Minibinder substitutions against 3-hydroxylacyl-ACP dehydratase

The target is 3-hydroxylacyl-ACP dehydratase from Gammaproteobacteria.

Target sequence: MLKDREALCALIPHAGDMCLIERVAEWDDKRIRCLSNTHLDPRHPLRRAGRLHAVHGIEYAAQAAALHGALLTGHRRNTPAATPGRLVAVRDVVFSAVRLDELAQTLVIEAERLIASGEGVIYRFSVGAGGRELLHGRLSVLGGSPPA

Starting binder sequence: SPEEAAEELRSGLANIPGVTVSIENLSYDKKTKTWKLDLEFTYDEEEEEEEYEYVYLFGFAFKKIQ

This is the structural model for those sequences.
């Protein structure tokens, strides 16, 4: 269990408490599904006054998209991901929950790549728990190419 | 509440060096009991030369501000 999380966190430049994804349940070249119980941890780095607001579900979604990109890069070539993408926009975000820390069930984070063109990628995402959707939206990532 | 969530987001995001986050179209829909927003990120385009503890925000590495 912990070894799987350590392997996932190694795909991201910074490990530790800010690595919010605990497990990749499945992925392919278009989508990824991740799992996490870190919202229940009172030491969660994004908690304020003991509360983990639902807006931080966007961070879970962004990390799922980053992991998807890292997995695709490693799968297609034997080169580490040297240039991380940049999040440029999150659009059409709808929240059906206010707080994540009161939800006892495992978070399920899904990200689906909708468009990959040139320098950018658009992911559709959702975060749920116990079969209930908590938030959804779209995020746009500018690819990891060096600036011109 | 949506206002509390937006305040926490602004507070947490205002300290990211080299990144400006704009919170747009924040609203609460009473009929569906949901709230909505859009975010836009602007980067200064300079790379950091210093070694810092990284803070992951939105799945991408950002340097932690002291």
């Amino acid at each position: 269990m912990l070894k799987d999380r350590e392997a996932l966190c190694a795909l991201i430049p910074h490990a530790g408490d800010m690595c919010l994804i605990e497990r990749v349940a499945e992925w392919d070249d278009k989508r990824i599904r991740c799992l996490s119980n870190t919202h229940l941890d009172p030491r969660h780095p994004l908690r304020r006054a003991g509360r983990l607001h639902a807006v931080h579900g966007i961070e879970y979604a962004a990390q799922a998209a980053a992991l998807h990109g890292a997995l695709l890069t490693g799968h297609r070539r034997n080169t580490p991901a040297a240039t991380p993408g940049r999040l440029v926009a999150v659009r059409d975000v709808v929240f059906s929950a206010v707080r994540l820390d009161e939800l006892a069930q495992t978070l399920v984070i899904e990200a689906e790549r909708l468009i990959a063109s040139g320098e950018g990628v658009i992911y559709r995402f959702s975060v749920g728990a116990g079969g209930r959707e908590l938030l959804h939206g779209r995020l746009s990532v500018l690819g990891g190419s060096p600036p011109a | 509440s949506p206002e509390e969530a937006a305040e926490e987001l602004r507070s947490g995001l205002a300290n990211i060096p080299g990144v400006t986050v704009s919170i747009e179209n924040l609203s609460y829909d009473k009929k569906t009991k949901t709230w909505k927003l859009d975010l836009e990120f602007t980067y200064d385009e300079e790379e950091e030369e210093e070694e810092y503890e990284y803070v992951y925000l939105f799945g991408f590495a950002f340097k932690k501000i002291q």

All structures here are computed, so every effect on binding is a prediction rather than a measurement.

Variant 1 makes the loop substitutions L57P and F60H. Binder L57 has a backbone hydrogen bond to target E59, and F60 rests on target G85 and V141. Predicted affinity increases, making this the current lead. The binder repositions, with P57 against target L87 and H60 lacking a steady partner. Proline may help by stiffening the loop, though neither change is tested alone.

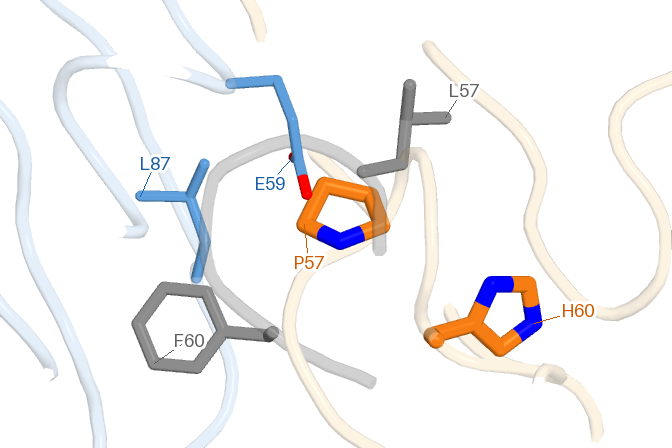
L57P and F60H near target E59 and L87, with the old binder overlaid on the new pose, old side chains gray, new ones orange and target residues blue. Here and below, any dashes link polar atoms that lie close in one sampled model; a bond that most other predictions lack is treated as absent in the text.

Variant 2 combines D38K and Y56E. On the binder's second strand, D38 touches target R91 and hydrogen-bonds to the backbone of the similarly charged D92. Binder loop residue Y56 contacts target H14, A62, A66 and L87. The pair is predicted to be severely damaging. No reliable pose emerges, so contacts cannot explain the loss, although glutamate plausibly suits the tyrosine's largely nonpolar surroundings poorly.

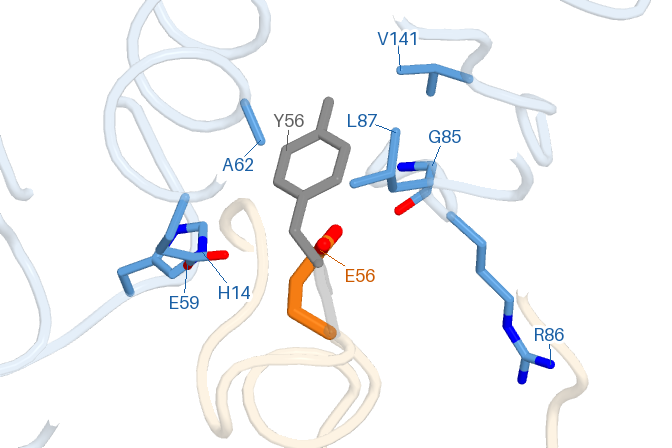
Y56E overlaid on the earlier pose, among target residues including H14, A62 and L87.

Variant 3 introduces I16F and E49K in loops and E53K in the second helix, all at positions without steady target contacts. It is expected to be a stronger binder and becomes the current lead. In a shifted pose, F16 meets target L46, while binder S11 and L13 reach target R48 and V55, respectively. Added nonpolar contact may contribute; neither lysine finds a lasting partner.

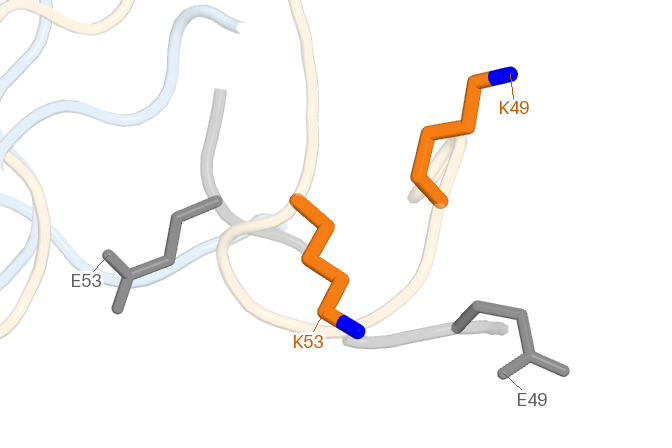
E49K and E53K, with the old binder overlaid on the new pose and no target residue nearby.

Variant 4 carries F41Q and F62V. Binder strand residue F41 lies across target L87, V88, A89 and V90, while loop residue F62 grazes target P13, A70 and T83. Predicted affinity decreases sharply. Q41 keeps only the packing and backbone hydrogen bond with target V88, and V62 has no steady contact. Polar glutamine probably cannot replace the ring on this hydrophobic stretch.

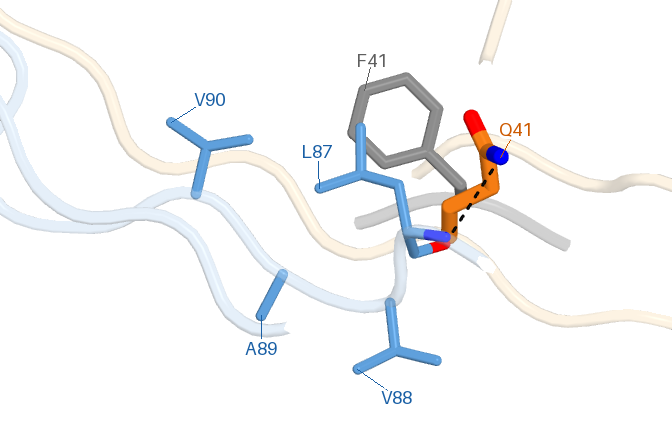
F41Q beside target L87, V88, A89 and V90.

Variant 5 pairs L39E with H60Y. Binder strand residue L39 sits against target V90 and makes backbone hydrogen bonds to V90 and R91; binder H60 now touches target R86. By the model, this variant is far less likely to bind. E39 loses both bonds and only skims V90, and Y60 disengages. A charge beside the valine may disrupt strand pairing.

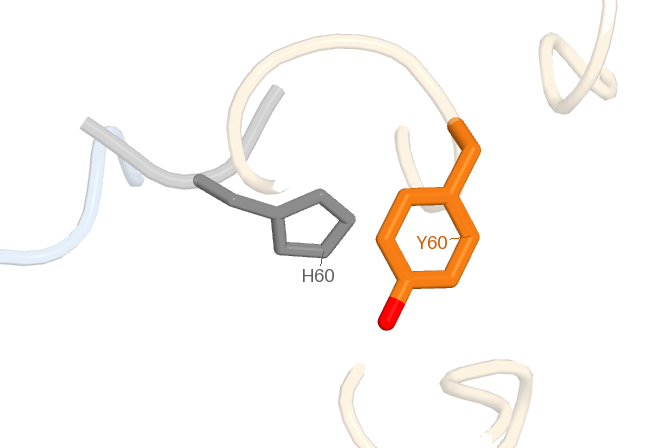
H60Y, with the old binder overlaid on the new pose and no target residue nearby.

Variant 6 makes G12A in the first helix and A14E and I65P in loops. The original contacts are faint: G12 with target R48 and H56, A14 with target R48, and I65 with target T73. The set is predicted to be tolerated, with little change, and is not carried forward. A12 meets target H53, E14 forms a backbone hydrogen bond to target R48, and P65 brushes target P13, without evident net benefit.

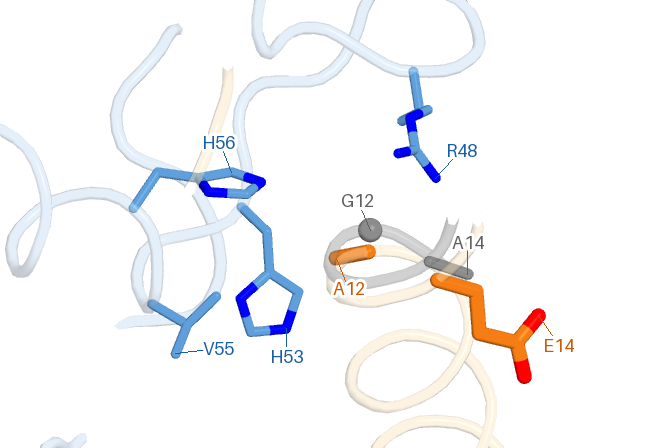
G12A and A14E near target R48, H53, V55 and H56.

Variant 7 comprises F41Y, Y43H and Y56F. Binder F41 covers target L87 through V90, and its strand neighbor Y43 lies on target R86 and L87, hydrogen-bonding to the latter's backbone. Binder Y56 has a backbone hydrogen bond to target H14. The changes are predicted to destabilize the complex. Y41 loses target A89 and V90, H43 keeps its hydrogen bond but not its L87 packing, and F56 has no steady contact. Aromatic character alone seems insufficient here.

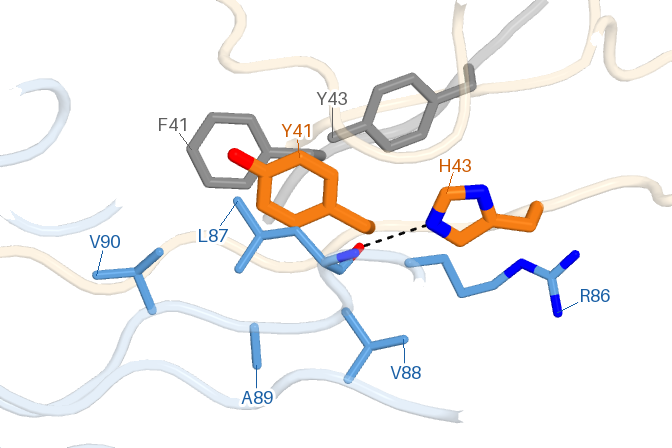
F41Y and Y43H along target R86 through V90.

Variant 8 contains L13V and F62Y. In the binder's first helix, L13 contacts target V55, while F62 only grazes the target. A weaker binder is expected. Neither new residue holds a contact, and the shifted pose separates binder F16 from target L46. Valine may be too short to bridge the gap that leucine spans.

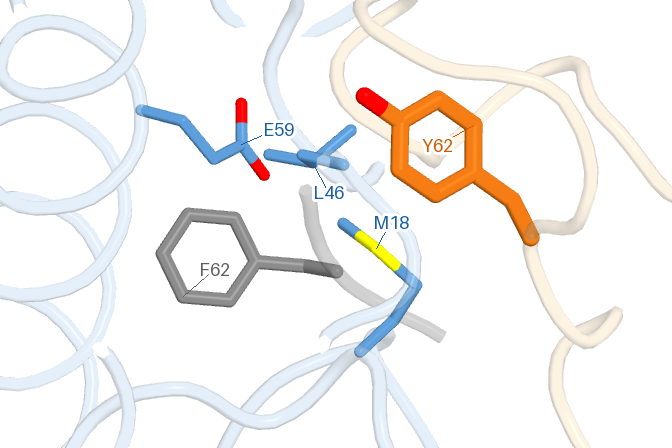
F62Y near target M18, L46 and E59, with the old binder overlaid on the new pose.

Variant 9 makes E8D, F41I and Y52H. Binder E8, in the first helix, forms a salt bridge with target R51 and touches target H53. F41 covers the hydrophobic stretch, and second-helix Y52 has no steady partner. Predicted affinity decreases. D8 loses the salt bridge, I41 misses target A89 and V90, and H52 stays unengaged. Reduced reach at positions 8 and 41 is a likely cause.

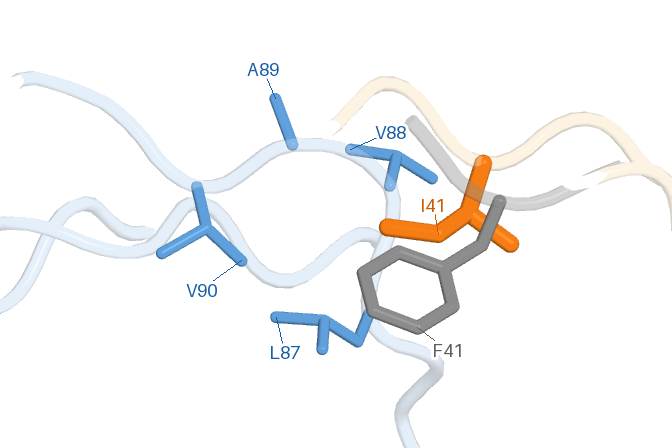
F41I against target L87, V88, A89 and V90.

Variant 10 brings together L9E, Y52F and Q66Y. Binder L9 nestles among target H53, V55 and F95, whereas Y52 and the terminal Q66 lack steady contacts. The combination is predicted to be damaging. E9 hydrogen-bonds to target H53 and still touches V55 but loses F95, and neither new ring engages. The hydrogen bond probably fails to offset placing a charge on a nonpolar patch.

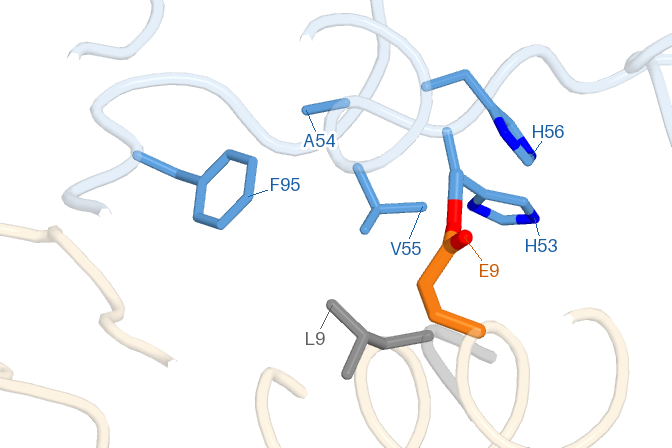
L9E among target H53, A54, V55, H56 and F95.

Variant 11 alters binder loops with E47R, P57G and F62M. E47 has no steady partner, P57 now rests on target L46, and F62 makes only glancing contacts. The model rates it less likely to bind. R47 stays unengaged, G57 trades packing for a backbone hydrogen bond to target E59, and M62 brushes target P84 and G85. Glycine may leave the loop too flexible.

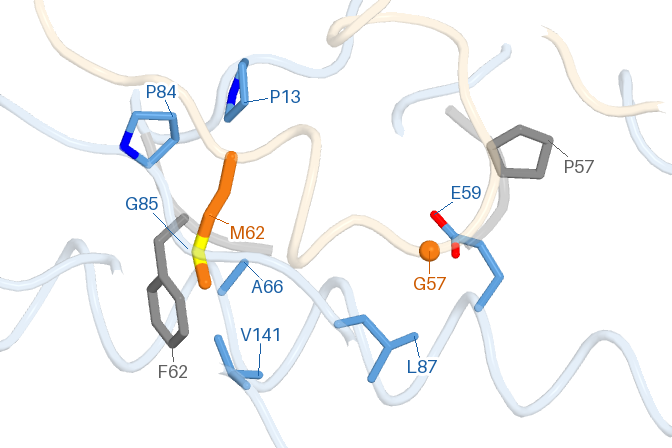
P57G and F62M among target residues including E59, P84, G85 and L87.

Variant 12 has the loop substitutions A14I and E45Y. Binder A14 lightly touches target R48, and E45 has no lasting contact in the current lead. The pair is predicted to destabilize the complex greatly. I14 reaches target H56 and Y45 skims target R86, but binder S11 and F16 lose target R48 and L46. The added bulk may displace the binder, though the contacts hardly explain so large an effect.

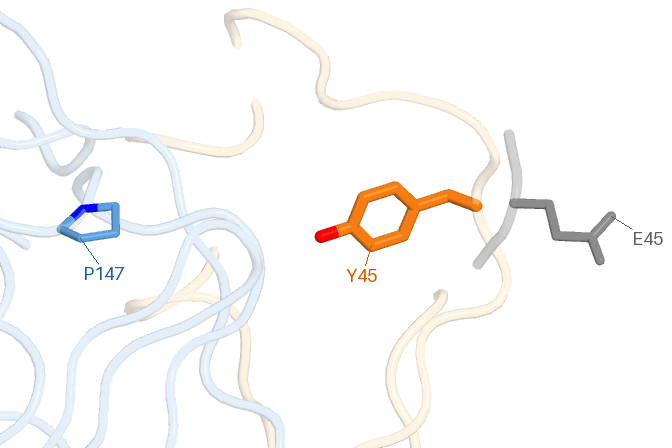
E45Y near target P147.

Variant 13 makes W35F and L39A on the binder strand. W35 and L39 lie against target F95 and V90, respectively, each also pairing through its backbone. The substitutions are predicted to be advantageous and join the current lead. Both pairings survive, although A39 gives up the V90 packing and the bond to target R91. Binder K36 gains a salt bridge with target D92. Smaller side chains may help the strand settle, and any penalty from L39E probably reflects charge more than loss of leucine.

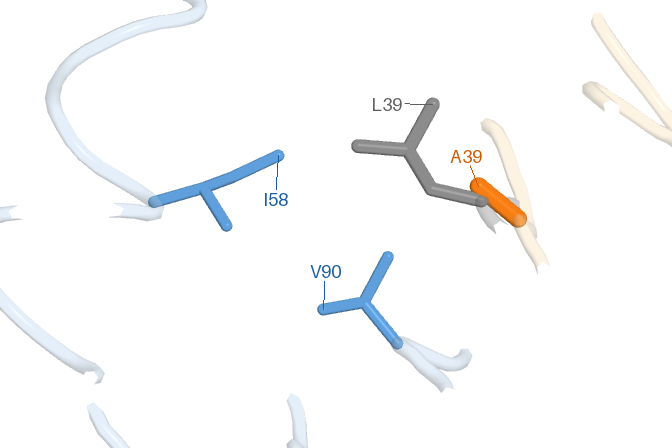
L39A beside target I58 and V90.

Variant 14 combines G12A with the loop substitution N15G. Binder G12 grazes target V55 and H56, and N15 has no steady contact. Predicted affinity increases, and both substitutions are kept. A12 settles against target H53, which binder L9 also regains, while G15 stays unengaged. Alanine may steady the helix, but variant 6 includes it without gain, so N15G or the differing context may matter.

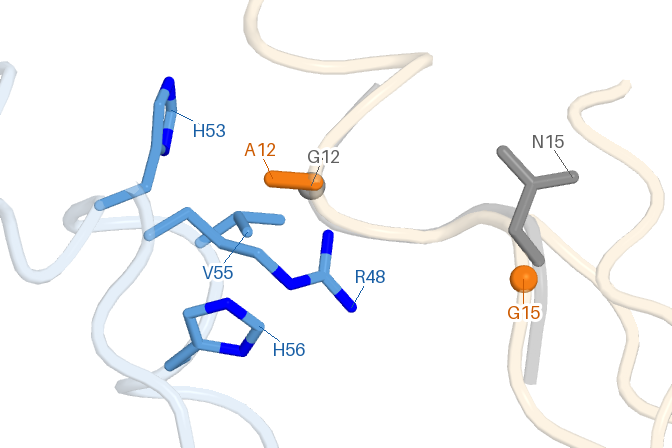
G12A and N15G near target R48, H53, V55 and H56.

Variant 15 carries F35W, V55P and F58Y. Binder F35 pairs with target F95, and binder V55, in the second helix, brushes target M18, P45 and L46. Loop residue F58 rests on target L87, with backbone hydrogen bonds to target H14 and E59. This is expected to be a weaker binder. W35 keeps its contacts, P55 only skims M18, and Y58 leaves L87 and H14 to lie against target H56, I58 and E59. Proline may strain the helix, or the tyrosine's hydrogen bond to H56 may redirect the loop.

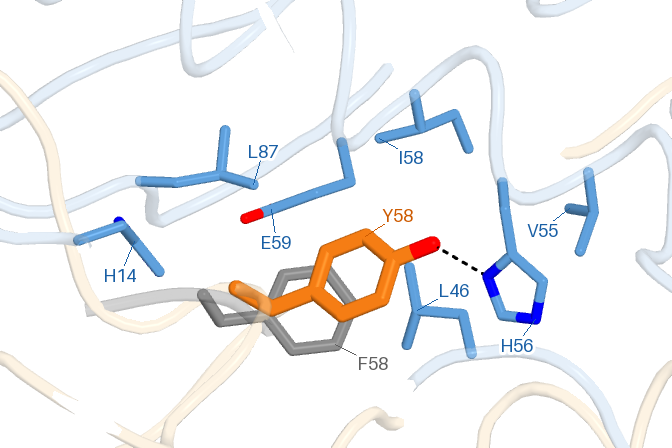
F58Y among target residues including H14, H56, I58, E59 and L87.

Variant 16 makes K36L, L37T and Y43Q along the binder strand. K36 contacts target V94, L37 pairs with target V93 and touches F95, and Y43 engages target R86 and L87. Predicted affinity decreases steeply. T37 preserves its contacts, but L36 and Q43 make only glancing ones, and binder E48 loses a salt bridge with target R86. Losing the tyrosine's packing and hydrogen bond may loosen the strand's end, though its share is not isolated.

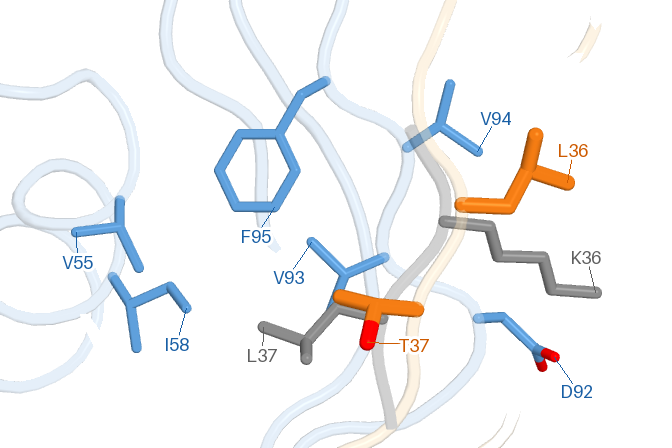
K36L and L37T near target V55, I58 and D92 through F95.

Variant 17 applies V55P and F58Y while retaining F35. As before, binder V55 makes light contacts and F58 engages target H14, E59 and L87. The pair is predicted to be damaging. P55 again skims target M18, and Y58 again turns toward target H56. The loss therefore does not require F35W, but helix strain and loop rearrangement remain inseparable explanations.

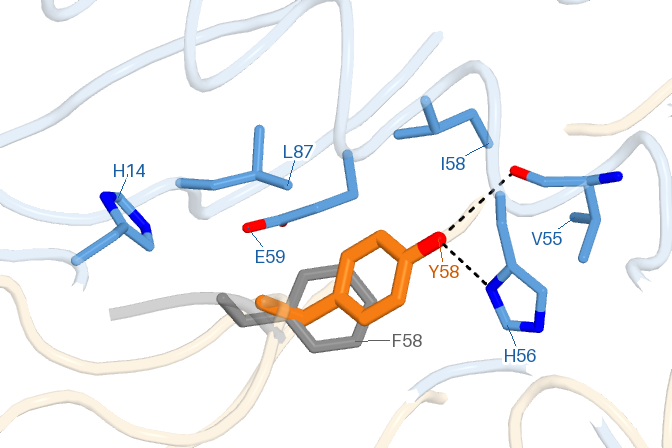
F58Y with target H14, V55, H56, I58, E59 and L87.

The best design is variant 14, carrying G12A, N15G, I16F, W35F, L39A, E49K, E53K, L57P and F60H. It has a confidently modeled interface and is predicted to bind far better than the start.

Final sequence: SPEEAAEELRSALAGFPGVTVSIENLSYDKKTKTFKLDAEFTYDEEEEKEEYKYVYPFGHAFKKIQ

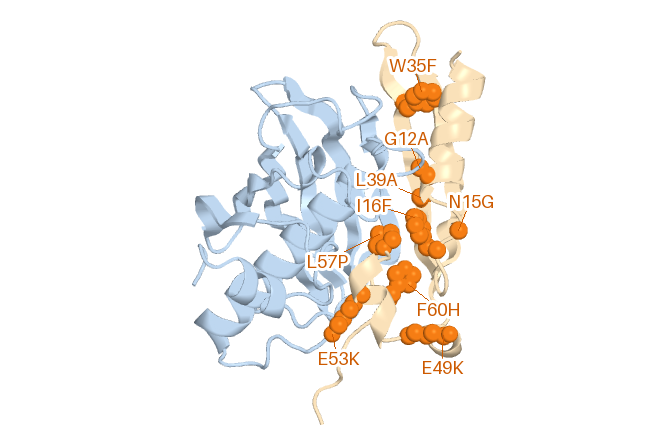
The final complex, with the target pale blue, the binder pale orange and substituted side chains as orange spheres.

The predictions favor a binder strand whose backbone pairs with target V88, V90, V93 and F95, with phenylalanine at binder position 41 and tyrosine at 43. The smaller F35 and A39 suffice. In the binder's first helix, they favor L9, A12 and L13 against the patch formed by target H53, V55 and F95, plus a glutamate at 8 long enough to reach target R51. In the loops, the preferred combination includes nonpolar F16, rigid P57 and F58 on target L87.

The predictions argue against negative charge at binder positions 9, 39 and 56, shorter side chains at 8, 13, 41 and 43, an added hydroxyl at 41 or 58, and proline at 55. Because every variant changes several residues, each single-position preference remains an inference.